A leucine sits in the middle of the binding site on Clostridium 50S ribosomal protein L7/L12, on a helix that also carries a phenylalanine and positively charged lysines. Our starting minibinder lays its second and third helices across this partly greasy, partly charged surface. Nothing here was measured at the bench: the structures and binding effects are all computational predictions.

The target: MVQNKFLQFLSLTKKAGHLIEGYNKCEEAVIKKTVYAVIISCDASENSKNKFKVKCEKNNIPFIEGYNEKELGSVLGREFIKILAVKNEGMANKLLKLWNDSQEH

The starting binder: MSKEEKVRAIIDRVLEEAKKKRELLSLNDVYDLAKKQISDKEELEILVEVMADYIDVIEEIREEVAQ

In silico complex, binder last:
């Protein structure tokens, strides 16, 4: 079984203390530009996804829409996760690369 | 030796020991073991950033150990 490199590195990002969890905290961090990437679950509401996409574009913060809420949750020790933000630029860039590599299929 | 070279040398030693002992280490396990050998703040930041480069190597070691 092939391990998911993106989710594996996301787990490390949380372990290193560079991950913000939750809608309100992530929204605040995007507006304040203290994060370098946002990840939202694919099964979050379209309204939530569109609102965050707009805010990320305005603040030049990359936006990833992927994995369902249970996949994100289980990797991070939660039942489900709808939205995450990354506080470390280097780790955010690596997550973006891993995401882009996974989308070639 | 640059700070990045020192950090990578520490990771390499962690991986070599795991291979010799036939231990199955996750990315997080390798990070934890390497972090214990680092006290410099800049080197700790470098550790976080370079760990992505080791995802494939860790997978290869896990596959070799599982054979």
């Amino acid at each position: 079984m092939v391990q998911n490199k993106f989710l594996q590195f996301l787990s490390l990002t949380k372990k290193a203390g560079h991950l913000i969890e939750g809608y309100n905290k992530c929204e605040e961090a995007v507006i304040k530009k203290t994060v370098y990437a946002v990840i939202i679950s694919c099964d979050a509401s379209e309204n939530s996804k569109n609102k965050f996409k707009v805010k990320c574009e305005k603040n030049n913060i990359p936006f990833i829409e992927g994995y369902n809420e249970k996949e994100l949750g289980s990797v991070l020790g939660r039942e489900f996760i709808k939205i995450l933000a990354v506080k470390n630029e280097g780790m955010a860039n690596k997550l973006l690369k891993l995401w882009n590599d996974s989308q070639e299929h | 030796m640059s700070k990045e070279e020192k950090v990578r040398a520490i990771i390499d030693r962690v991986l070599e020991e795991a291979k010799k002992k036939r231990e199955l280490l996750s990315l997080n396990d390798v990070y934890d073991l390497a972090k214990k050998q680092i006290s410099d703040k800049e080197e700790l930041e470098i550790l976080v950033e370079v760990m992505a480069d080791y995802i494939d190597v860790i997978e290869e070691i896990r596959e070799e150990v599982a054979q």

That leucine is the target's Leu12, ringed by the binder's Leu27, Asn28, Tyr31 and Met51. Farther out, the binder's Asp32, Asp53 and Asp56 form salt bridges with the target's Lys15, Lys94 and Lys5, respectively. Each mutant is made from the best binder so far, which we'll call the working design.

N28D likely makes the binder looser than the working design. Asn28, on the binder's second helix, hydrogen bonds to the target's Ser11 and rests against Leu12 and Lys15. Aspartate has nearly the same shape but cannot donate a hydrogen bond, and here it loses Ser11 and only grazes the other two. The asparagine stays.

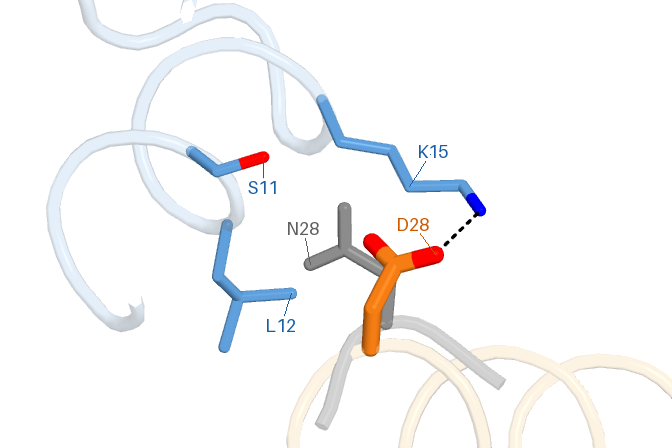
N28D, with the old side chain in gray, the new one in orange, and the target's Ser11, Leu12 and Lys15 in blue. Only one of the repeated predictions is pictured each time, with dashes for its possible hydrogen bonds; the text follows the consensus of the predictions, so the two can differ.

The predicted outcome for L27A, D53Y and D56W together is a large loss, and the mutant cannot be placed reliably on the target. Alanine cuts back a side chain that lay against the target's Gln8, Phe9 and Leu12, while aromatic rings replace the acidic partners of Lys94 and Lys5. Any of these could be to blame, and none is kept.

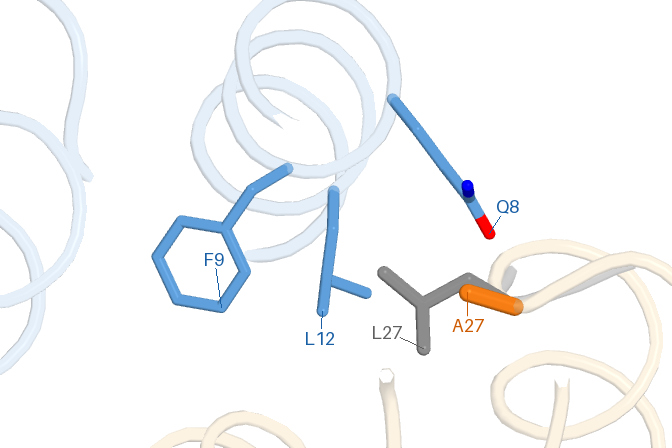
L27A beside the target's Gln8, Phe9 and Leu12.

After K36A, affinity is expected to be on a par with the working design. Neither lysine nor alanine makes a lasting target contact from this spot on the second helix, which probably explains the indifference. The change is not carried forward.

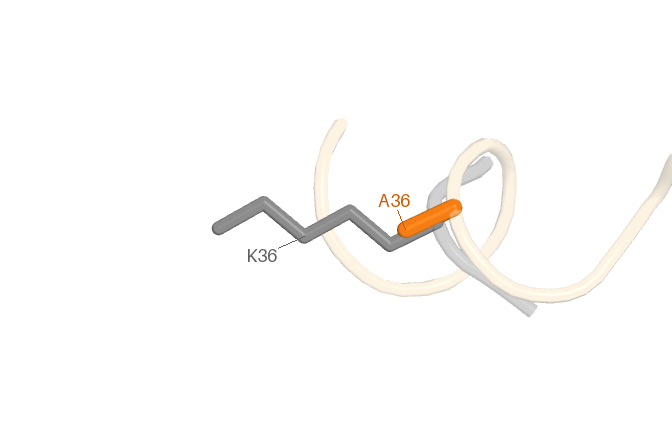
K36A, with no target residue near enough to draw.

A52T likely loosens binding. Ala52, on the binder's third helix, nestles against the target's Phe9 and Lys94. Threonine keeps both contacts and even adds a hydrogen bond to Lys94, so the contacts alone don't explain the loss. Perhaps its branched side chain suits the space or the helix less well. Alanine stays.

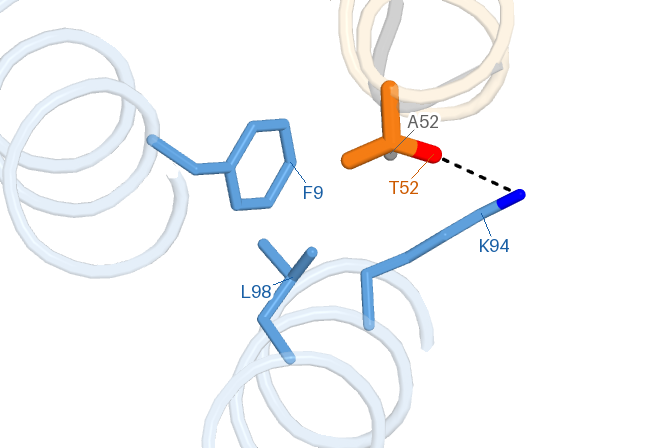
A52T among the target's Phe9, Lys94 and Leu98.

For R62Y, the computed result is a loss against the working design. Neither side chain holds on to the target from this position late in the third helix, although the binder's Glu59 now meets the target's Met1. Nothing in that accounts for the result, and the change is dropped.

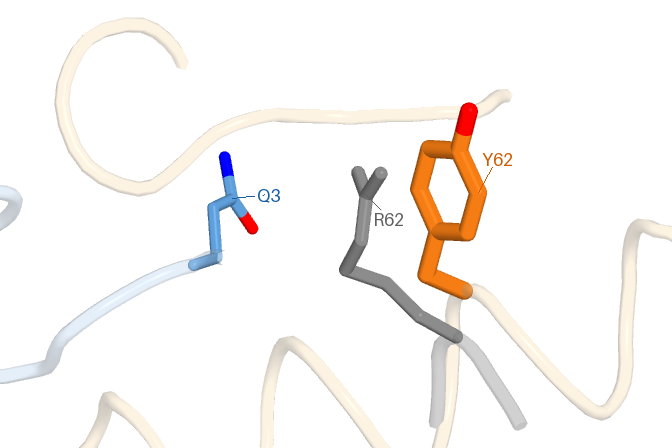
R62Y near the target's Gln3.

With D53R, the binder is predicted to lose affinity. Its Asp53 pairs with the target's Lys94, whereas arginine finds no steady partner. Elsewhere, the binder's Val48 gains the target's Ala16 and its Asn28 slips off Leu12. Trading a salt bridge for neighboring positive charges is the likely cost, and aspartate stays.

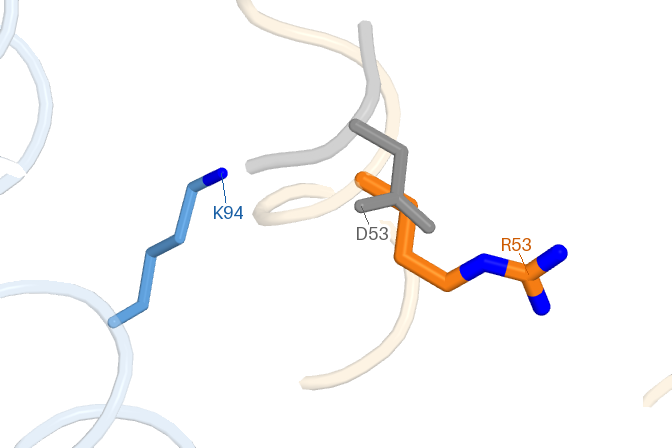
D53R and the target's Lys94.

N28Q with M51R likely makes a much looser binder, one with no dependable bound position. Glutamine lengthens the side chain that reached the target's Ser11, and arginine puts a charge where methionine covered the target's Leu12. Burying a charge is usually expensive, but the two effects can't be separated here. Both changes are discarded.

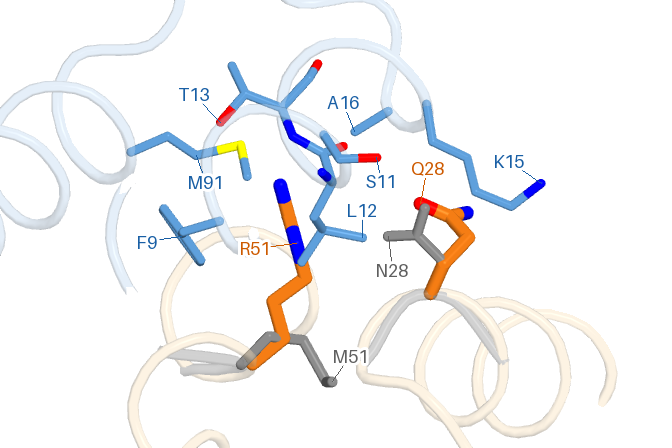
N28Q and M51R laid onto the earlier design's pose, with target residues including Ser11, Leu12 and Lys15.

The modelled outcome for D32Y, V48Q and M51F is a large loss, and how this mutant would sit is uncertain. It removes the acid paired with the target's Lys15, brings a polar amide to Met91, and offers Leu12 a rigid ring in place of a flexible chain. Each is a plausible cause, and the working design stands.

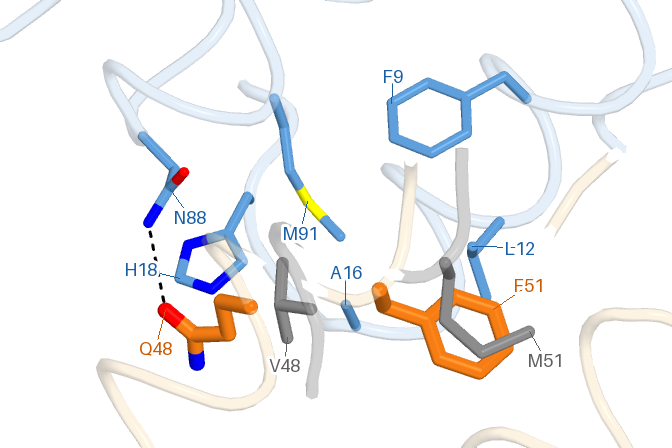
V48Q and M51F with target residues including Phe9, Leu12 and Met91.

After E59N, the binder is expected to gain affinity. Glu59, on its third helix, only brushes the target's Gln3, while the shorter, neutral asparagine hydrogen bonds to the target's Gln8. Amides can both donate and accept such bonds, so this pairing may explain the gain. The mutant becomes the working design.

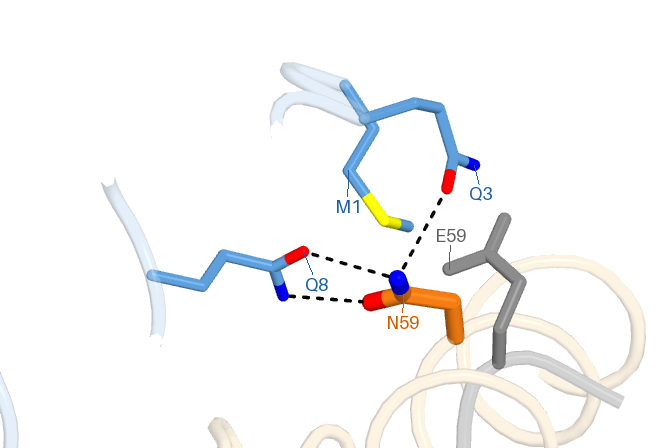
E59N with the target's Met1, Gln3 and Gln8.

N28D, made in this new background, likely leaves the binder far looser. Here its Asn28 also hydrogen bonds to the backbone of the target's Leu12. Aspartate holds on to Ser11 and Lys15 but gives up both the bond and the packing with Leu12, plausibly because it lacks the amide's donor group. The change is not kept.

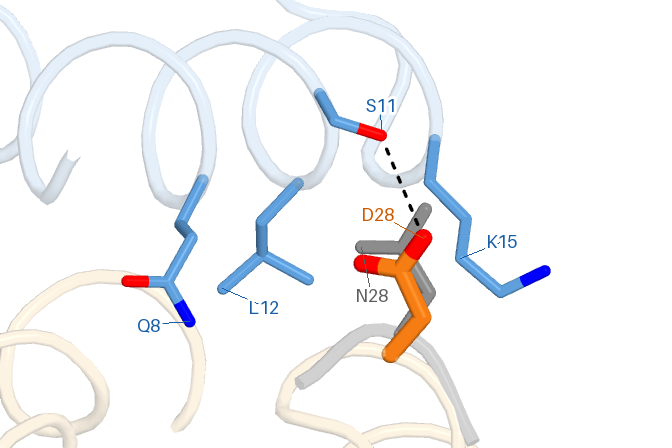
N28D beside the target's Gln8, Ser11, Leu12 and Lys15.

The predicted result of L27M, N28H and R62Y is a wash. Methionine covers the same target residues as leucine, histidine keeps the bond to Ser11 but loses Leu12, and tyrosine reaches the target's Met1. Meanwhile the binder's Val48 picks up Phe9 and Leu12 on the target, and its Ile55 leaves Phe9. Gains and losses may cancel, and the working design is unchanged.

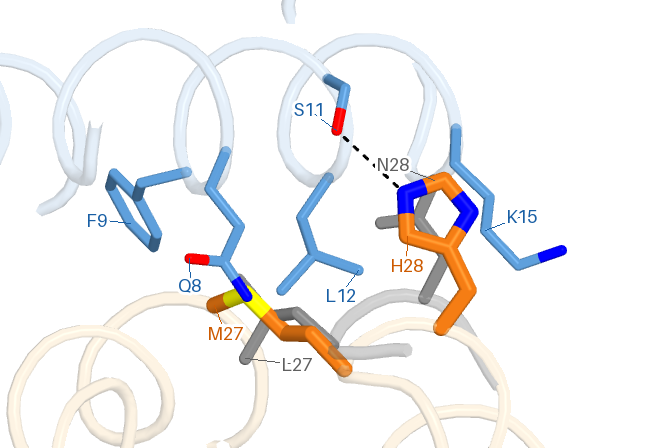
N28H and L27M against the target's Gln8, Phe9, Ser11, Leu12 and Lys15.

With A18V, N28D and E45I, computed affinity rises above the working design. Val18, on the binder's first helix, makes no steady target contact, and its Asp28 again keeps the target's Ser11 and Lys15 while losing Leu12. On the third helix, Ile45 skims the target's Asn88 and Met91, where glutamate had no regular contact.

The binder's nearby Val48 now also touches the target's Phe9, Leu12 and Ala16, while its Leu27 and Ile55 let go of Phe9. Better seating of Val48 may outweigh an aspartate that was harmful alone, but no single change can take the credit. All three are carried forward.

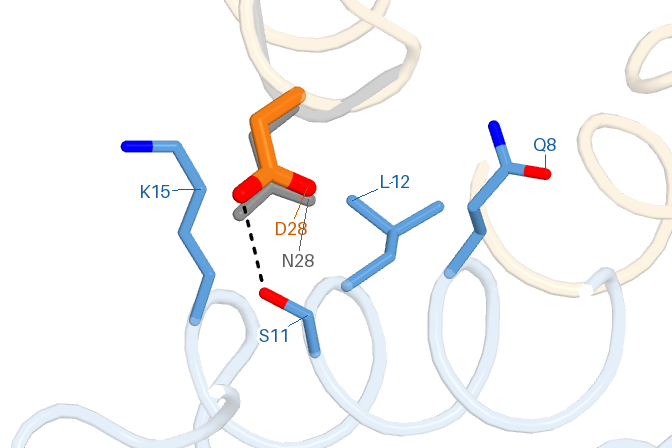
N28D with the target's Gln8, Ser11, Leu12 and Lys15 around it.

E49I with E63R likely makes the binder tighter. On its third helix, Glu49 touches only the target's Gly90, whereas isoleucine spreads across Gly90, Met91 and Lys94. A hydrophobic side chain should suit methionine and the long carbon stem of lysine. Position 63 has no lasting contact either way, so Ile49 is the more obvious explanation, though it isn't tested alone. Both changes join the working design.

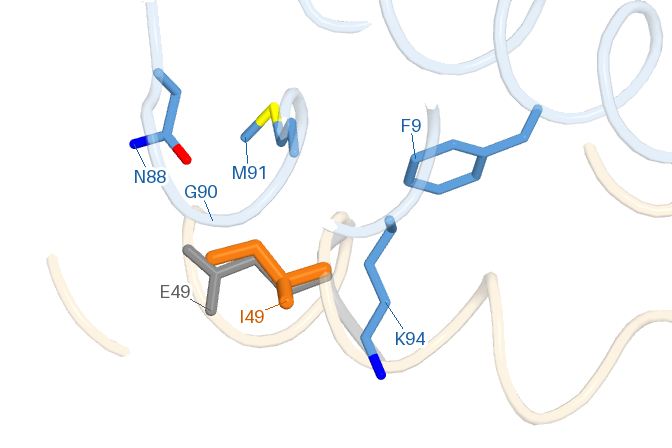
E49I with target residues including Gly90, Met91 and Lys94.

For D28L and N59E, the predicted outcome is a draw. The binder's Asp28 by now leans only on the target's Lys15, and leucine adds Ser11 and Leu12. Its Asn59 has only glancing contact with the target's Val2 and Gln8, and glutamate settles against Val2. The earlier hydrogen bond to Gln8 is already gone, which may be why reverting is tolerated. Neither change is adopted.

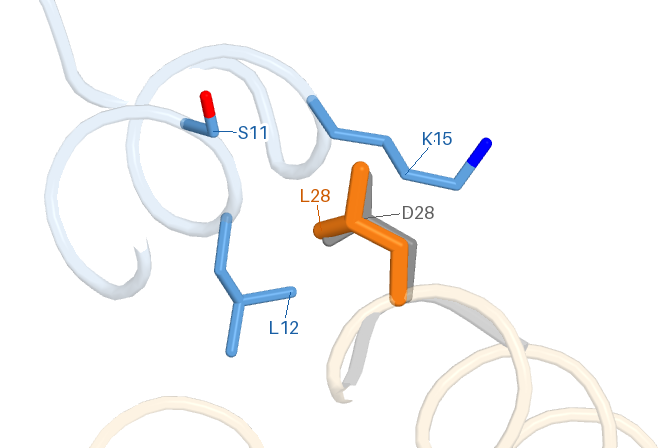
D28L beside the target's Ser11, Leu12 and Lys15.

After L27I and I49F, affinity is expected to fall sharply. The binder's Ile27 keeps leucine's contacts with the target's Gln8 and Leu12, while its Phe49 retains Gly90 and Met91 but loses Lys94. Its Val48 also parts from the target's Ala16, although Asp28 regains the bond to Ser11. The bulky ring may unseat the third helix, but the branching at position 27 could matter too. Both changes are dropped.

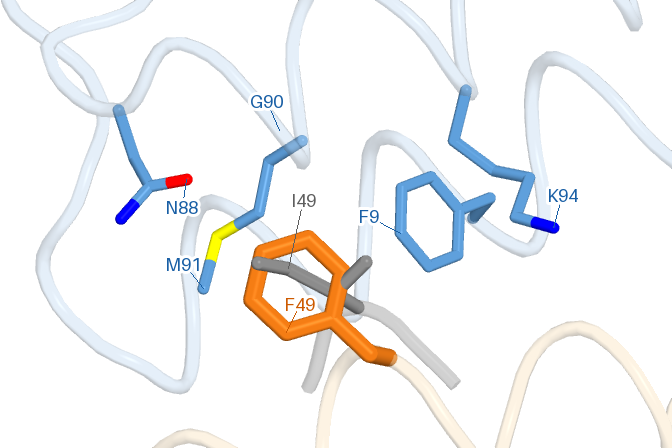
I49F among the target's Phe9, Asn88, Gly90, Met91 and Lys94.

I45T with N59T likely makes the binder neither tighter nor looser. Its Thr45 grazes the target's His18, Asn88 and Met91 just as isoleucine does. Its Thr59 gives up faint contacts with the target's Val2 and Gln8, and its Asp28 drifts from Lys15. Both changed positions seem peripheral in this design, which stays as it is.

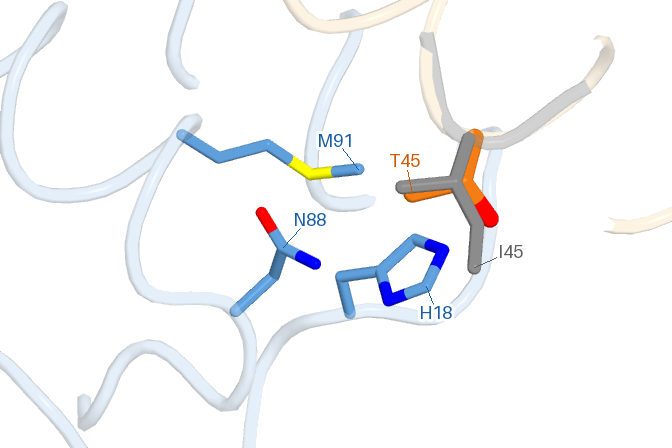
I45T near the target's His18, Asn88 and Met91.

The computed outcome for L27P, D28N and D32S is a wash. Proline loses the target's Leu12 and scarcely reaches Gln8, and serine gives up the salt bridge to Lys15. In return, asparagine restores hydrogen bonds to Ser11 and the Leu12 backbone. The binder's Ile55 gains the target's Gln8 and Phe9, while its Val48 loses Leu12. The recovered bonds may offset the losses, but the mutant is not adopted.

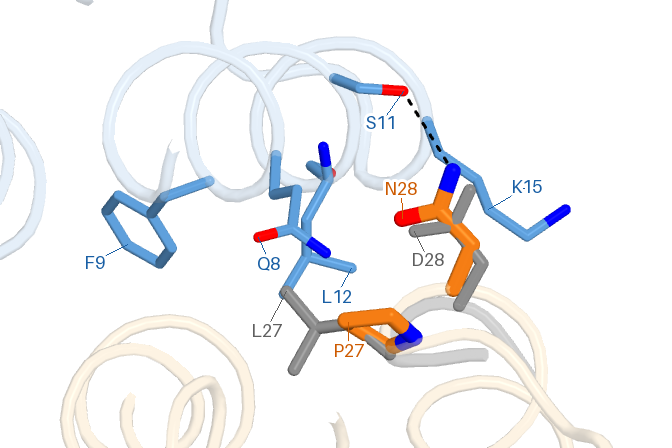
D28N and L27P with the target's Gln8, Phe9, Ser11, Leu12 and Lys15.

The best design overall carries A18V, N28D, E45I, E49I, E59N and E63R, and is predicted to bind far better than the start, with a confidently modelled interface.

Its sequence: MSKEEKVRAIIDRVLEEVKKKRELLSLDDVYDLAKKQISDKEELIILVIVMADYIDVINEIRREVAQ

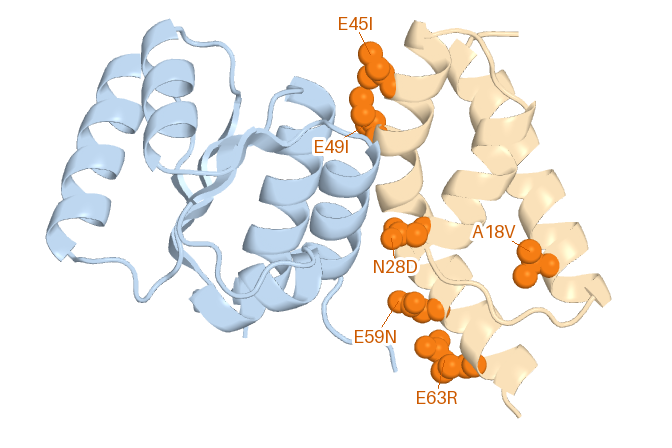
The final complex, with the target in pale blue, the binder in pale orange, and side chains that differ from the start as orange spheres.

For this target, the predictions favor a hydrophobic center flanked by acids. The binder's Leu27, Tyr31, Val48 and Met51 surround the target's Leu12, with Val48 also reaching Phe9, Ala16 and Met91. Alanine fares better than threonine at binder position 52, and isoleucine appears to suit position 49, over the target's Gly90, Met91 and Lys94. At the rim, the binder's Asp32, Asp53 and Asp56 answer the target's Lys15, Lys94 and Lys5, though only Asp53 is tested alone. Asparagine is favored over aspartate at binder position 28 whenever that is the only difference, even though the best design carries aspartate. At position 59, asparagine seems to help when it can reach the target's Gln8.

The predictions argue against a positive charge facing the target's Lys94. With less certainty, since these changes came in combinations, they also discourage polar or charged side chains at binder positions 48 and 51, a large ring at 49, and stripping away central packing and salt bridges with nothing to replace them.